User: The target is a bacterial virulence factor; the sequence may be one domain of it.
Target sequence: MKKKIIKNKIIVYQAKNGAIELRGDVEKETIWATLDQISRVFGRDKSVISRHLKNIYKEGELNAKATVAKNATVQTEGVRHIERVIEYYNLDAMISVGYRVNSTTATKFRQWATKTLRQQLTLLVAESDPSHKERMIRLTLQLLKK
Starting binder, a minibinder of 87 residues: MSKKIIKKMSKNQRKALKLLKKAKKLVKKAYKKEEGENPELAERIIDLFESLEILFVFIVAQKDDEGAKELIEILEFFIKILEELSQ

Backbone model:
Amino acid sequence: MKKKIIKNKIIVYQAKNGAIELRGDVEKETIWATLDQISRVFGRDKSVISRHLKNIYKEGELNAKATVAKNATVQTEGVRHIERVIEYYNLDAMISVGYRVNSTTATKFRQWATKTLRQQLTLLVAESDPSHKERMIRLTLQLLKK
Amino acid sequence: MSKKIIKKMSKNQRKALKLLKKAKKLVKKAYKKEEGENPELAERIIDLFESLEILFVFIVAQKDDEGAKELIEILEFFIKILEELSQ
């Protein structure tokens, strides 16, 4: 199966307060998150996150055209279907918010994430060209000592 | 990324961000090389990069310098893999 088009993918990270799902974007090589998802990433109310985002753009720290995307979606509220415009914020926006908040999550999330990422790097080496295998095996052994 | 935010970063956070930017360029190159013949590998490369971006966000949010050091190690290894794949 070949994928030539823009791919949006939900990335799931297991956190103490549940799974955190973020949207990937292969074309722009970034992740996108809604206000609700950013709230869950940082463990802060949406109102706090929203205020920081407003200040970020008001102060000119980031360009909204480059860091915000709008996408219309259809949502069900009871028996009704309602079209809503949902704003997505890219990685730069998430980083900028991160420096303005004190997050209440996630040393245990970080430990889980680094373990998982080291395992995925090991798999990446195993799937790669065998001609580079000796050097990659040595690097993989260094990662596994942790 | 604004200069204001970069000034707020710790030394290790700035190094991790620099490596993320380097990795981003290499990911694009490796993805294009592998997508035709090995789409599952190409997909794994993108998934790993996006996961590293998310980990960086959490490290920033926690102001976690020890986490930044770990991310640097992981990024340096990922970059070496990407460089080998691009040869």
The structures and the binding effects discussed here all come from a structure prediction model, not from measurement, and real binding may differ.
The first change is K63N, in the loop after the binder's helix 3. What does swapping this lysine for asparagine do?

Reply: The variant is predicted to bind more tightly than the starting design, so Asn63 is carried forward. The contacts at this position don't explain it. Lys63 reaches the target with its side chain, hydrogen bonding to the backbone of Val101 and to Asn102, while Asn63 has no steady target contact. Elsewhere, near the binder's N-terminus, Ser2 gains a backbone hydrogen bond to the target's Asp92, and Ile5 shifts from Glu61 and Ser96 towards Asp92 and Ile95. Whether those shifts matter is unclear.

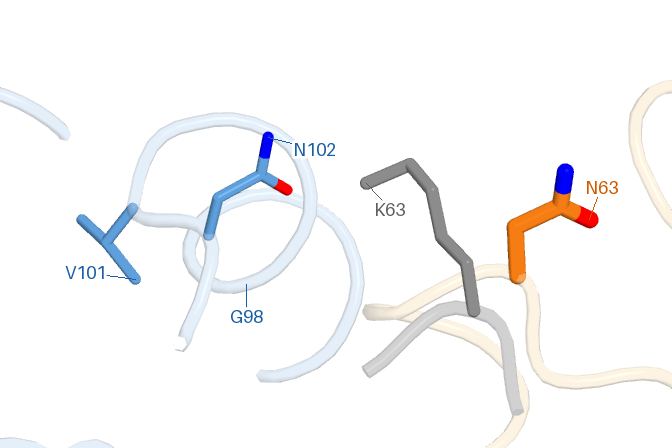
K63N, with the old side chain in gray, the new one in orange and the target's Gly98, Val101 and Asn102 in blue. Only one of the repeated predictions is pictured each time, with dashes for its possible hydrogen bonds; a bond that most other predictions lack is treated as absent in the text.

User: With Asn63 in the incumbent, take E70L on helix 4. What happens when this glutamate becomes a leucine?

Reply: It is predicted to bind more weakly, so the incumbent keeps Glu70. That glutamate forms salt bridges with the target's Arg110 and Arg118 and a hydrogen bond to Thr114. Leu70 keeps only the contact with Thr114. The likely reason is charge: leucine has none to offer two arginines.

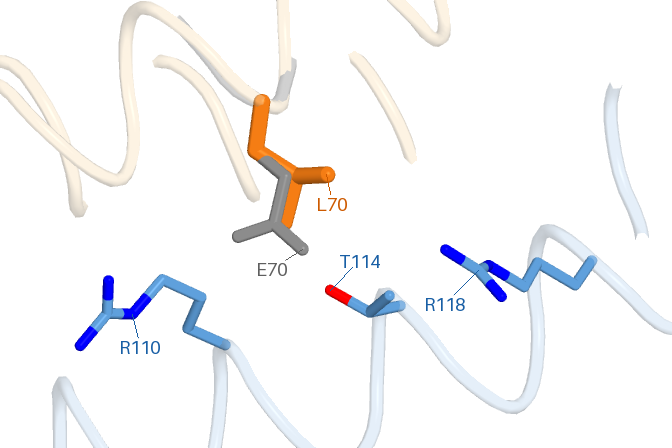
E70L beside the target's Arg110, Thr114 and Arg118.

User: Now L41G, at the start of helix 3. How much does that leucine side chain matter?

Reply: Very little, it seems: the variant is predicted to bind about as tightly as the incumbent, and Leu41 stays. Leu41 rests against the target's Leu124, whereas Gly41, with no side chain, makes only marginal contact with Leu124 and Glu127. Phe78 on helix 4 also loses its contact with Leu124 in this model. One reading is that Leu41 sits at the edge of the interface and contributes little.

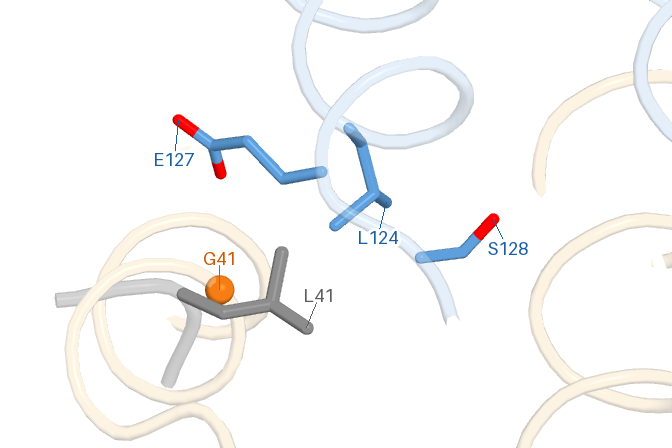
L41G near the target's Leu124, Glu127 and Ser128.

User: F77I is on helix 4. Can a branched aliphatic side chain stand in for the aromatic ring?

Reply: By this prediction it can: binding is expected to be essentially unchanged, and the incumbent keeps Phe77. The phenylalanine touches the target's Gln142 and Leu143. Ile77 touches both as well, and adds Leu139. Since both side chains are nonpolar and cover much the same patch, the even result is unsurprising.

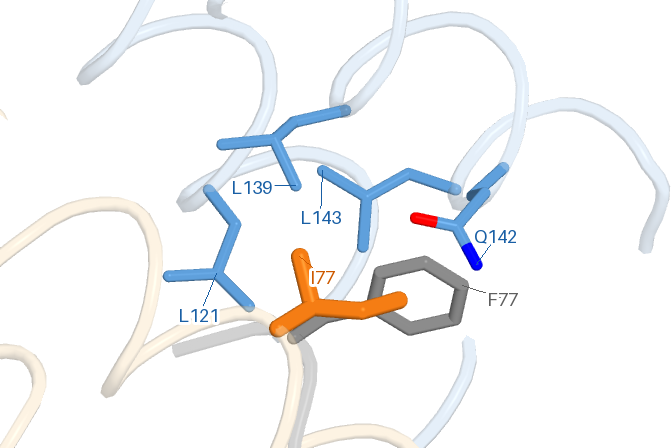
F77I against the target's Leu121, Leu139, Gln142 and Leu143.

User: What about F56W, on helix 3, which puts a larger aromatic where Phe56 only grazes the target's Ile95?

Reply: No real difference is predicted in how tightly it binds, so Phe56 remains. Trp56 does make fuller contact, reaching both Leu91 and Ile95 on the target. But the binder's Met1 and Val57 lose their contacts with Ile95 in the same model. The gain in size may simply be offset by those losses.

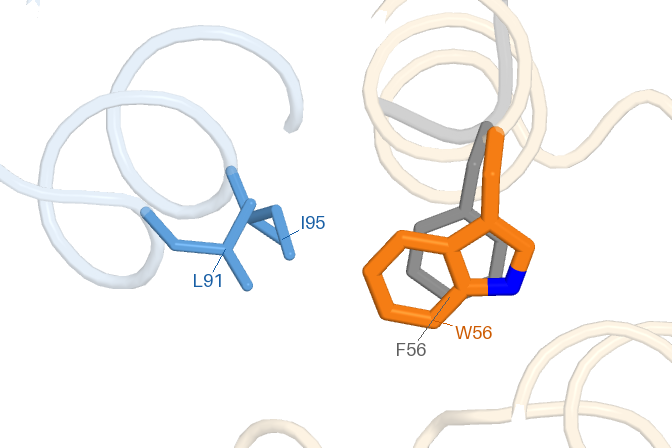
F56W with the target's Leu91 and Ile95.

User: E84I, near the end of helix 4, trades a charged side chain for a greasy one. Does the charge matter here?

Reply: Not detectably: the variant is predicted to match the incumbent, which keeps Glu84. Glu84 has a salt bridge with the target's Arg135 and also touches Met136. Ile84 gives up the salt bridge but lies against His132, Arg135 and Met136. Nonpolar contact may make up for the lost charge pairing at this spot.

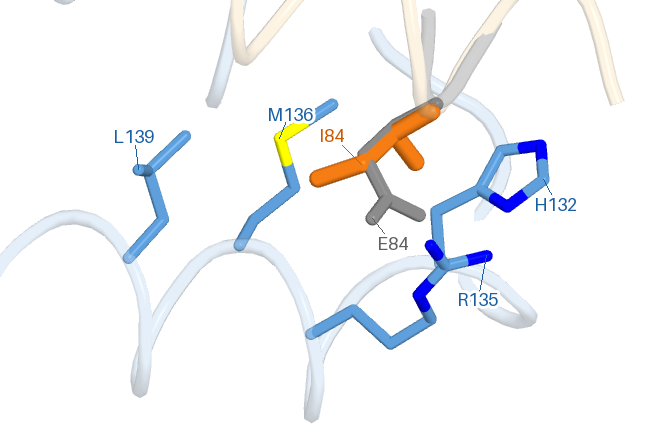
E84I near the target's His132, Arg135, Met136 and Leu139.

User: F78P is also on helix 4, where Phe78 meets the target's Leu121 and Leu124. What does proline do there?

Reply: It is predicted to bind much more weakly, and Phe78 stays. The model can't place Pro78 with confidence, so no contact with Leu121 or Leu124 can be relied on. Proline tends to disrupt a helix and also lacks the aromatic ring, so this variant alone can't say which loss counts for more.

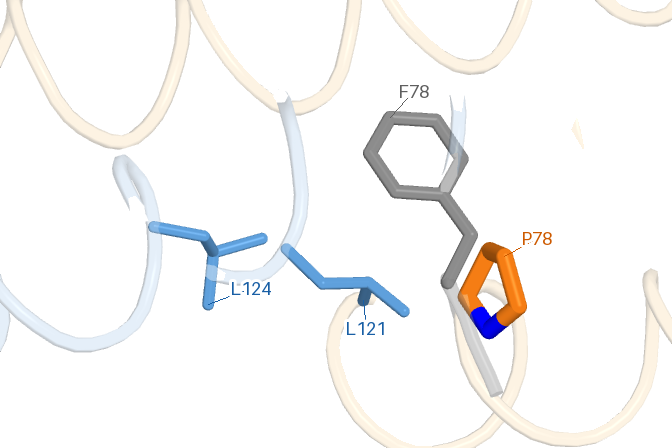
F78P facing the target's Leu121 and Leu124.

User: Next, three changes together on helix 3: E50L/E53L/I59V. Both glutamates lie against the target's Ile31, and Ile59 makes slight contact with its Arg110. What is the combined effect?

Reply: The combination is predicted to bind much more tightly, and all three changes enter the incumbent. Leu50 now covers the target's Gly24, Val26 and Ile31, and Leu53 covers Glu29, Thr30 and Ile31. Val59 has no steady target contact. Replacing two charged side chains with nonpolar ones probably suits the greasy surface around Val26 and Ile31, but because the changes came together, none can be given the credit by itself. The binder's Lys28 also gains a salt bridge with the target's Glu27.

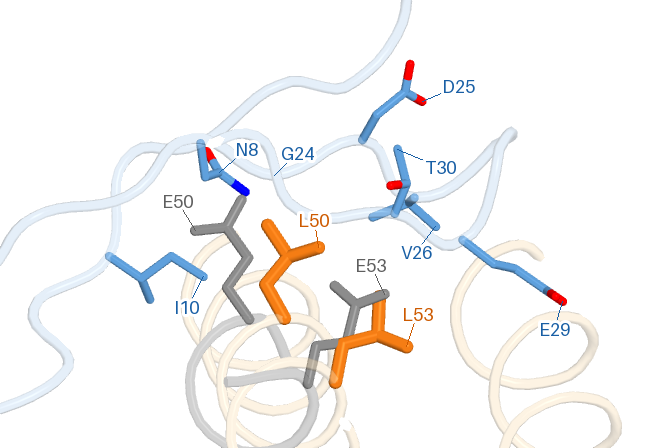
E50L and E53L among the target's Asn8, Ile10, Gly24, Asp25, Val26, Glu29 and Thr30.

User: K4L is on helix 1, where Lys4 only brushes the target's Glu61. What does leucine change?

Reply: Almost nothing: it is predicted to bind about as tightly as the new incumbent, so Lys4 is kept. Leu4 makes firmer contact with Glu61, yet that brings no predicted benefit. A nonpolar side chain has little to offer an acidic one, which may be why.

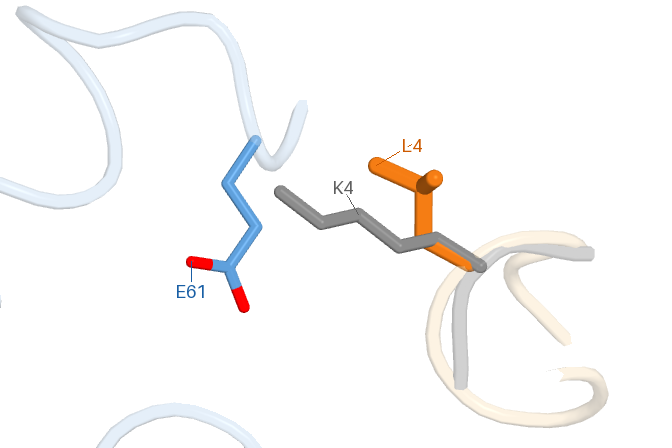
K4L beside the target's Glu61.

User: L55W sits in the middle of helix 3. Leu55 touches the target's Leu117; does a much bigger side chain do better?

Reply: No, the variant is predicted to bind more weakly, and the incumbent keeps Leu55. Trp55 actually touches more of the target, reaching Phe109 and Ala113 as well as Leu117. At the same time, the binder's Lys24 loses contact with the target's Glu27, and Glu70 loses contact with Thr114. Perhaps the bulk of tryptophan fits only at its neighbours' expense, though the contacts don't prove it.

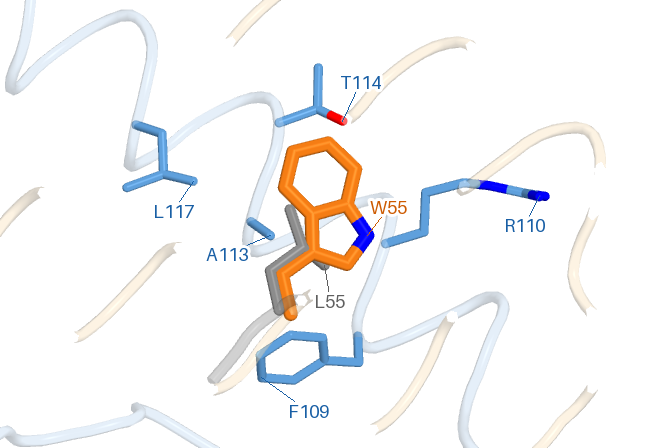
L55W with the target's Phe109, Arg110, Ala113, Thr114 and Leu117.

User: One position back, I54A goes the other way in size. Ile54 touches the target's Leu22, Ile31 and Phe109. What happens with alanine?

Reply: The variant is predicted to bind more tightly, and Ala54 joins the incumbent. That is not what the residue's own contacts suggest, since Ala54 touches only the target's Val12. Around it, however, Leu50 gains contact with Asp25 and Val57 gains contact with Ile31. A smaller side chain may give its neighbours room to settle closer, but this is a tentative reading.

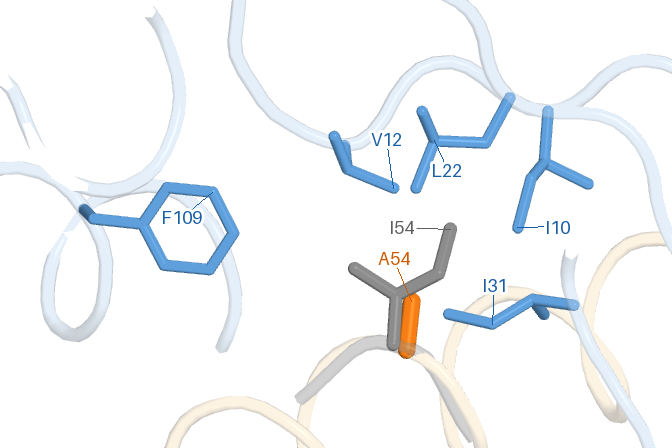
I54A near the target's Ile10, Val12, Leu22, Ile31 and Phe109.

User: Back to position 78, this time with F78V. Is a smaller nonpolar side chain enough against Leu121 and Leu124?

Reply: It is not, by this prediction: binding is expected to be much weaker, and Phe78 stays. Val78 still touches the target's Leu121 but loses Leu124. Valine is nonpolar, as phenylalanine is, so the shortfall is probably one of size. That fits the earlier proline variant too, which also lacked the large ring.

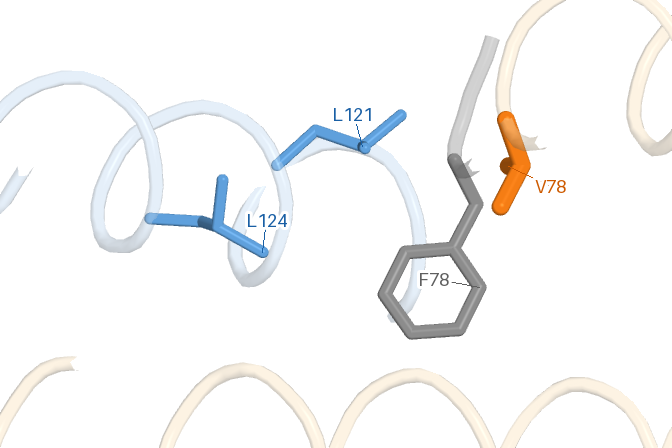
F78V with the target's Leu121 and Leu124.

User: I74L, one helical turn earlier on helix 4, only rearranges the same atoms. Does the shape matter?

Reply: Apparently not much, as the variant is predicted to be on a par with the incumbent, which keeps Ile74. Both side chains touch the target's Thr114, Leu117 and Arg118, and Leu74 adds Leu121. Some contacts are lost on helix 3, including the hydrogen bond from the side chain of Gln62 to the backbone of Gly98. Isoleucine and leucine are equal in size and both nonpolar, so a similar result makes sense.

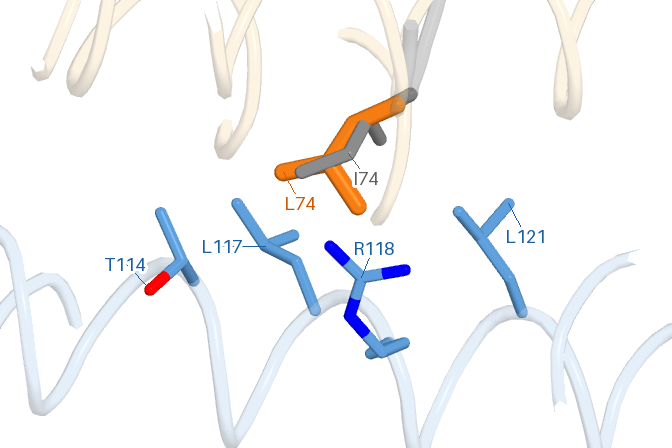
I74L against the target's Thr114, Leu117, Arg118 and Leu121.

User: Another set of three on helix 3: L50R/L53I/F58L. In the incumbent, Leu50 touches the target's Asn8, Ile10, Gly24, Asp25 and Val26, while Phe58 lies among Val41, Phe42, Ala106 and Phe109. How does the set fare?

Reply: It is predicted to bind much more weakly, so none of the three is kept. Arg50 is left with Gly24 alone, through contact and a backbone-to-backbone hydrogen bond. Ile53 still touches Glu29 and Thr30 but swaps Ile31 for Gly24, and Leu58 keeps only Phe109. Lost nonpolar contact is the likely theme, but the set can't show which change does the most harm.

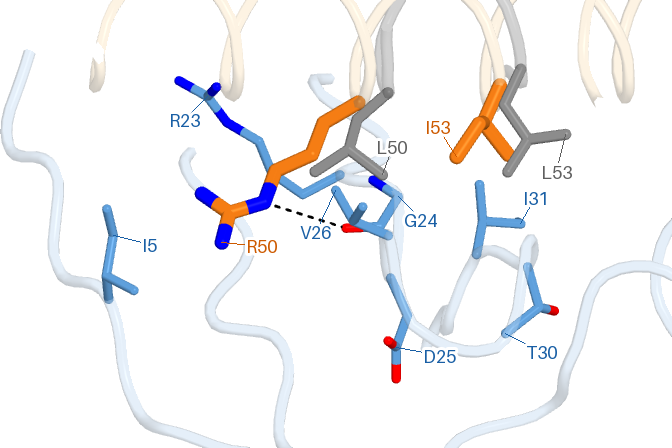
L50R and L53I with the target's Ile5, Arg23, Gly24, Asp25, Val26, Thr30 and Ile31.

User: Then consider position 50 by itself, with L50K. What does a lysine do there?

Reply: This single change is also predicted to bind much more weakly, and Leu50 stays. Lys50 touches only the target's Gly24, losing Asn8, Ile10, Asp25 and Val26. A charged side chain is probably a poor match for a pocket lined partly by Ile10 and Val26, even with the acidic Asp25 close by. So a change at position 50 is enough for a large predicted loss, although the share due to Arg50 in the previous set remains unknown.

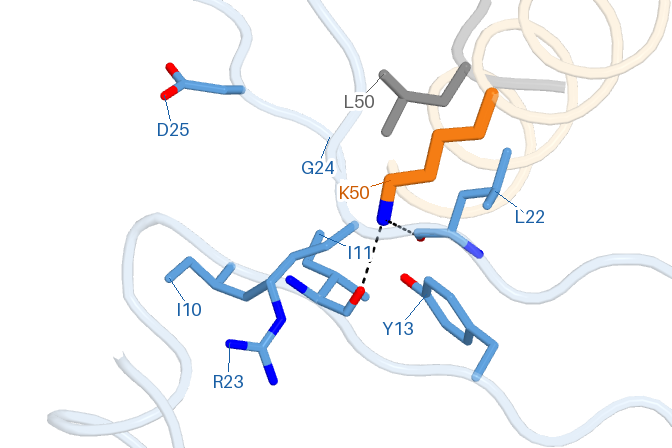
L50K near the target's Ile10, Ile11, Tyr13, Leu22, Arg23, Gly24 and Asp25.

User: And F49Y, right beside it on helix 3? That adds a hydroxyl to a ring resting on the target's Val26.

Reply: The variant is predicted to bind about as tightly as the incumbent, so Phe49 remains. Tyr49 touches Val26 just as Phe49 does, and its hydroxyl finds no partner on the target. With the aromatic ring preserved and nothing added, little change is to be expected.

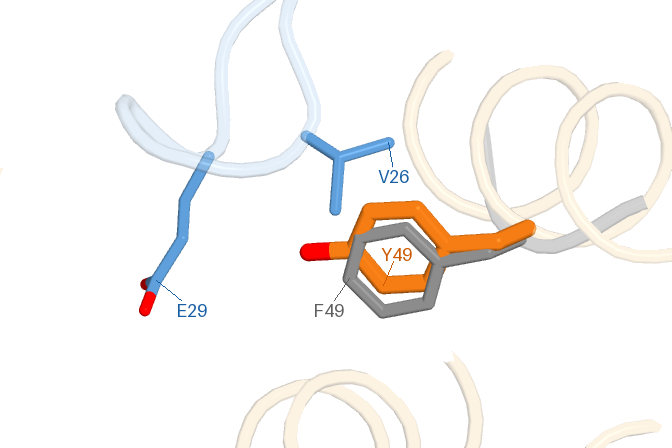
F49Y by the target's Val26 and Glu29.

User: Which design stands as the best overall, and how does it compare with the start?

Reply: The best is the incumbent carrying K63N, E50L/E53L/I59V and I54A, and it is predicted to bind much more tightly than the starting design.
Final binder: MSKKIIKKMSKNQRKALKLLKKAKKLVKKAYKKEEGENPELAERIIDLFLSLLALFVFVVAQNDDEGAKELIEILEFFIKILEELSQ

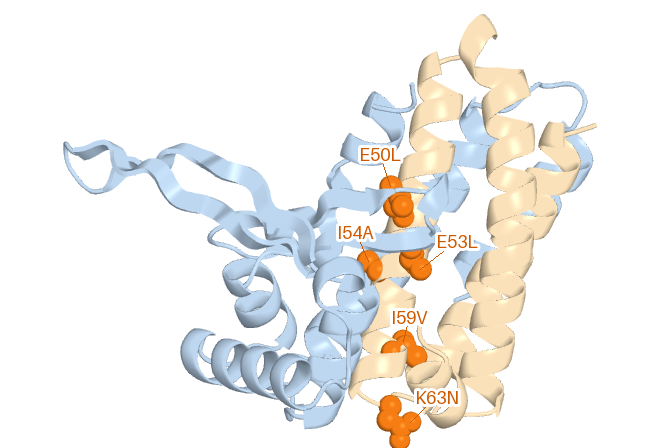
The whole final complex, with the target in pale blue, the binder in pale orange and the side chains that differ from the start as orange spheres.

User: What, then, does this target want from a binder?

Reply: The predictions favor a nonpolar core on helices 3 and 4, with charge kept for places where the target offers a partner. Position 50 wants leucine, against the target's Ile10 and Val26; lysine there is predicted to be costly, and arginine appears only in a set that fares badly. Position 78 wants the full size of phenylalanine against Leu121 and Leu124, since both valine and proline fall far short.

Size needs care in the middle of helix 3. Leucine is favored over tryptophan at position 55, and alanine over isoleucine at 54, so more contacts at one residue don't guarantee tighter predicted binding. On helix 4, Glu70 is worth keeping for the target's Arg110 and Arg118. By contrast, Glu84 can become isoleucine at no predicted cost, so not every salt bridge carries equal weight.

Positions 4, 41, 49, 56, 74, 77 and 84 each tolerate the one change tried there. Asn63 is favored over lysine for reasons the contacts don't show. Leu53, Val59 and Phe58 were altered only alongside other changes, so their separate contributions remain open. What to avoid, on these predictions, is charge at position 50, a shrunken side chain or proline at 78, extra bulk at 55, and the loss of the acid at 70.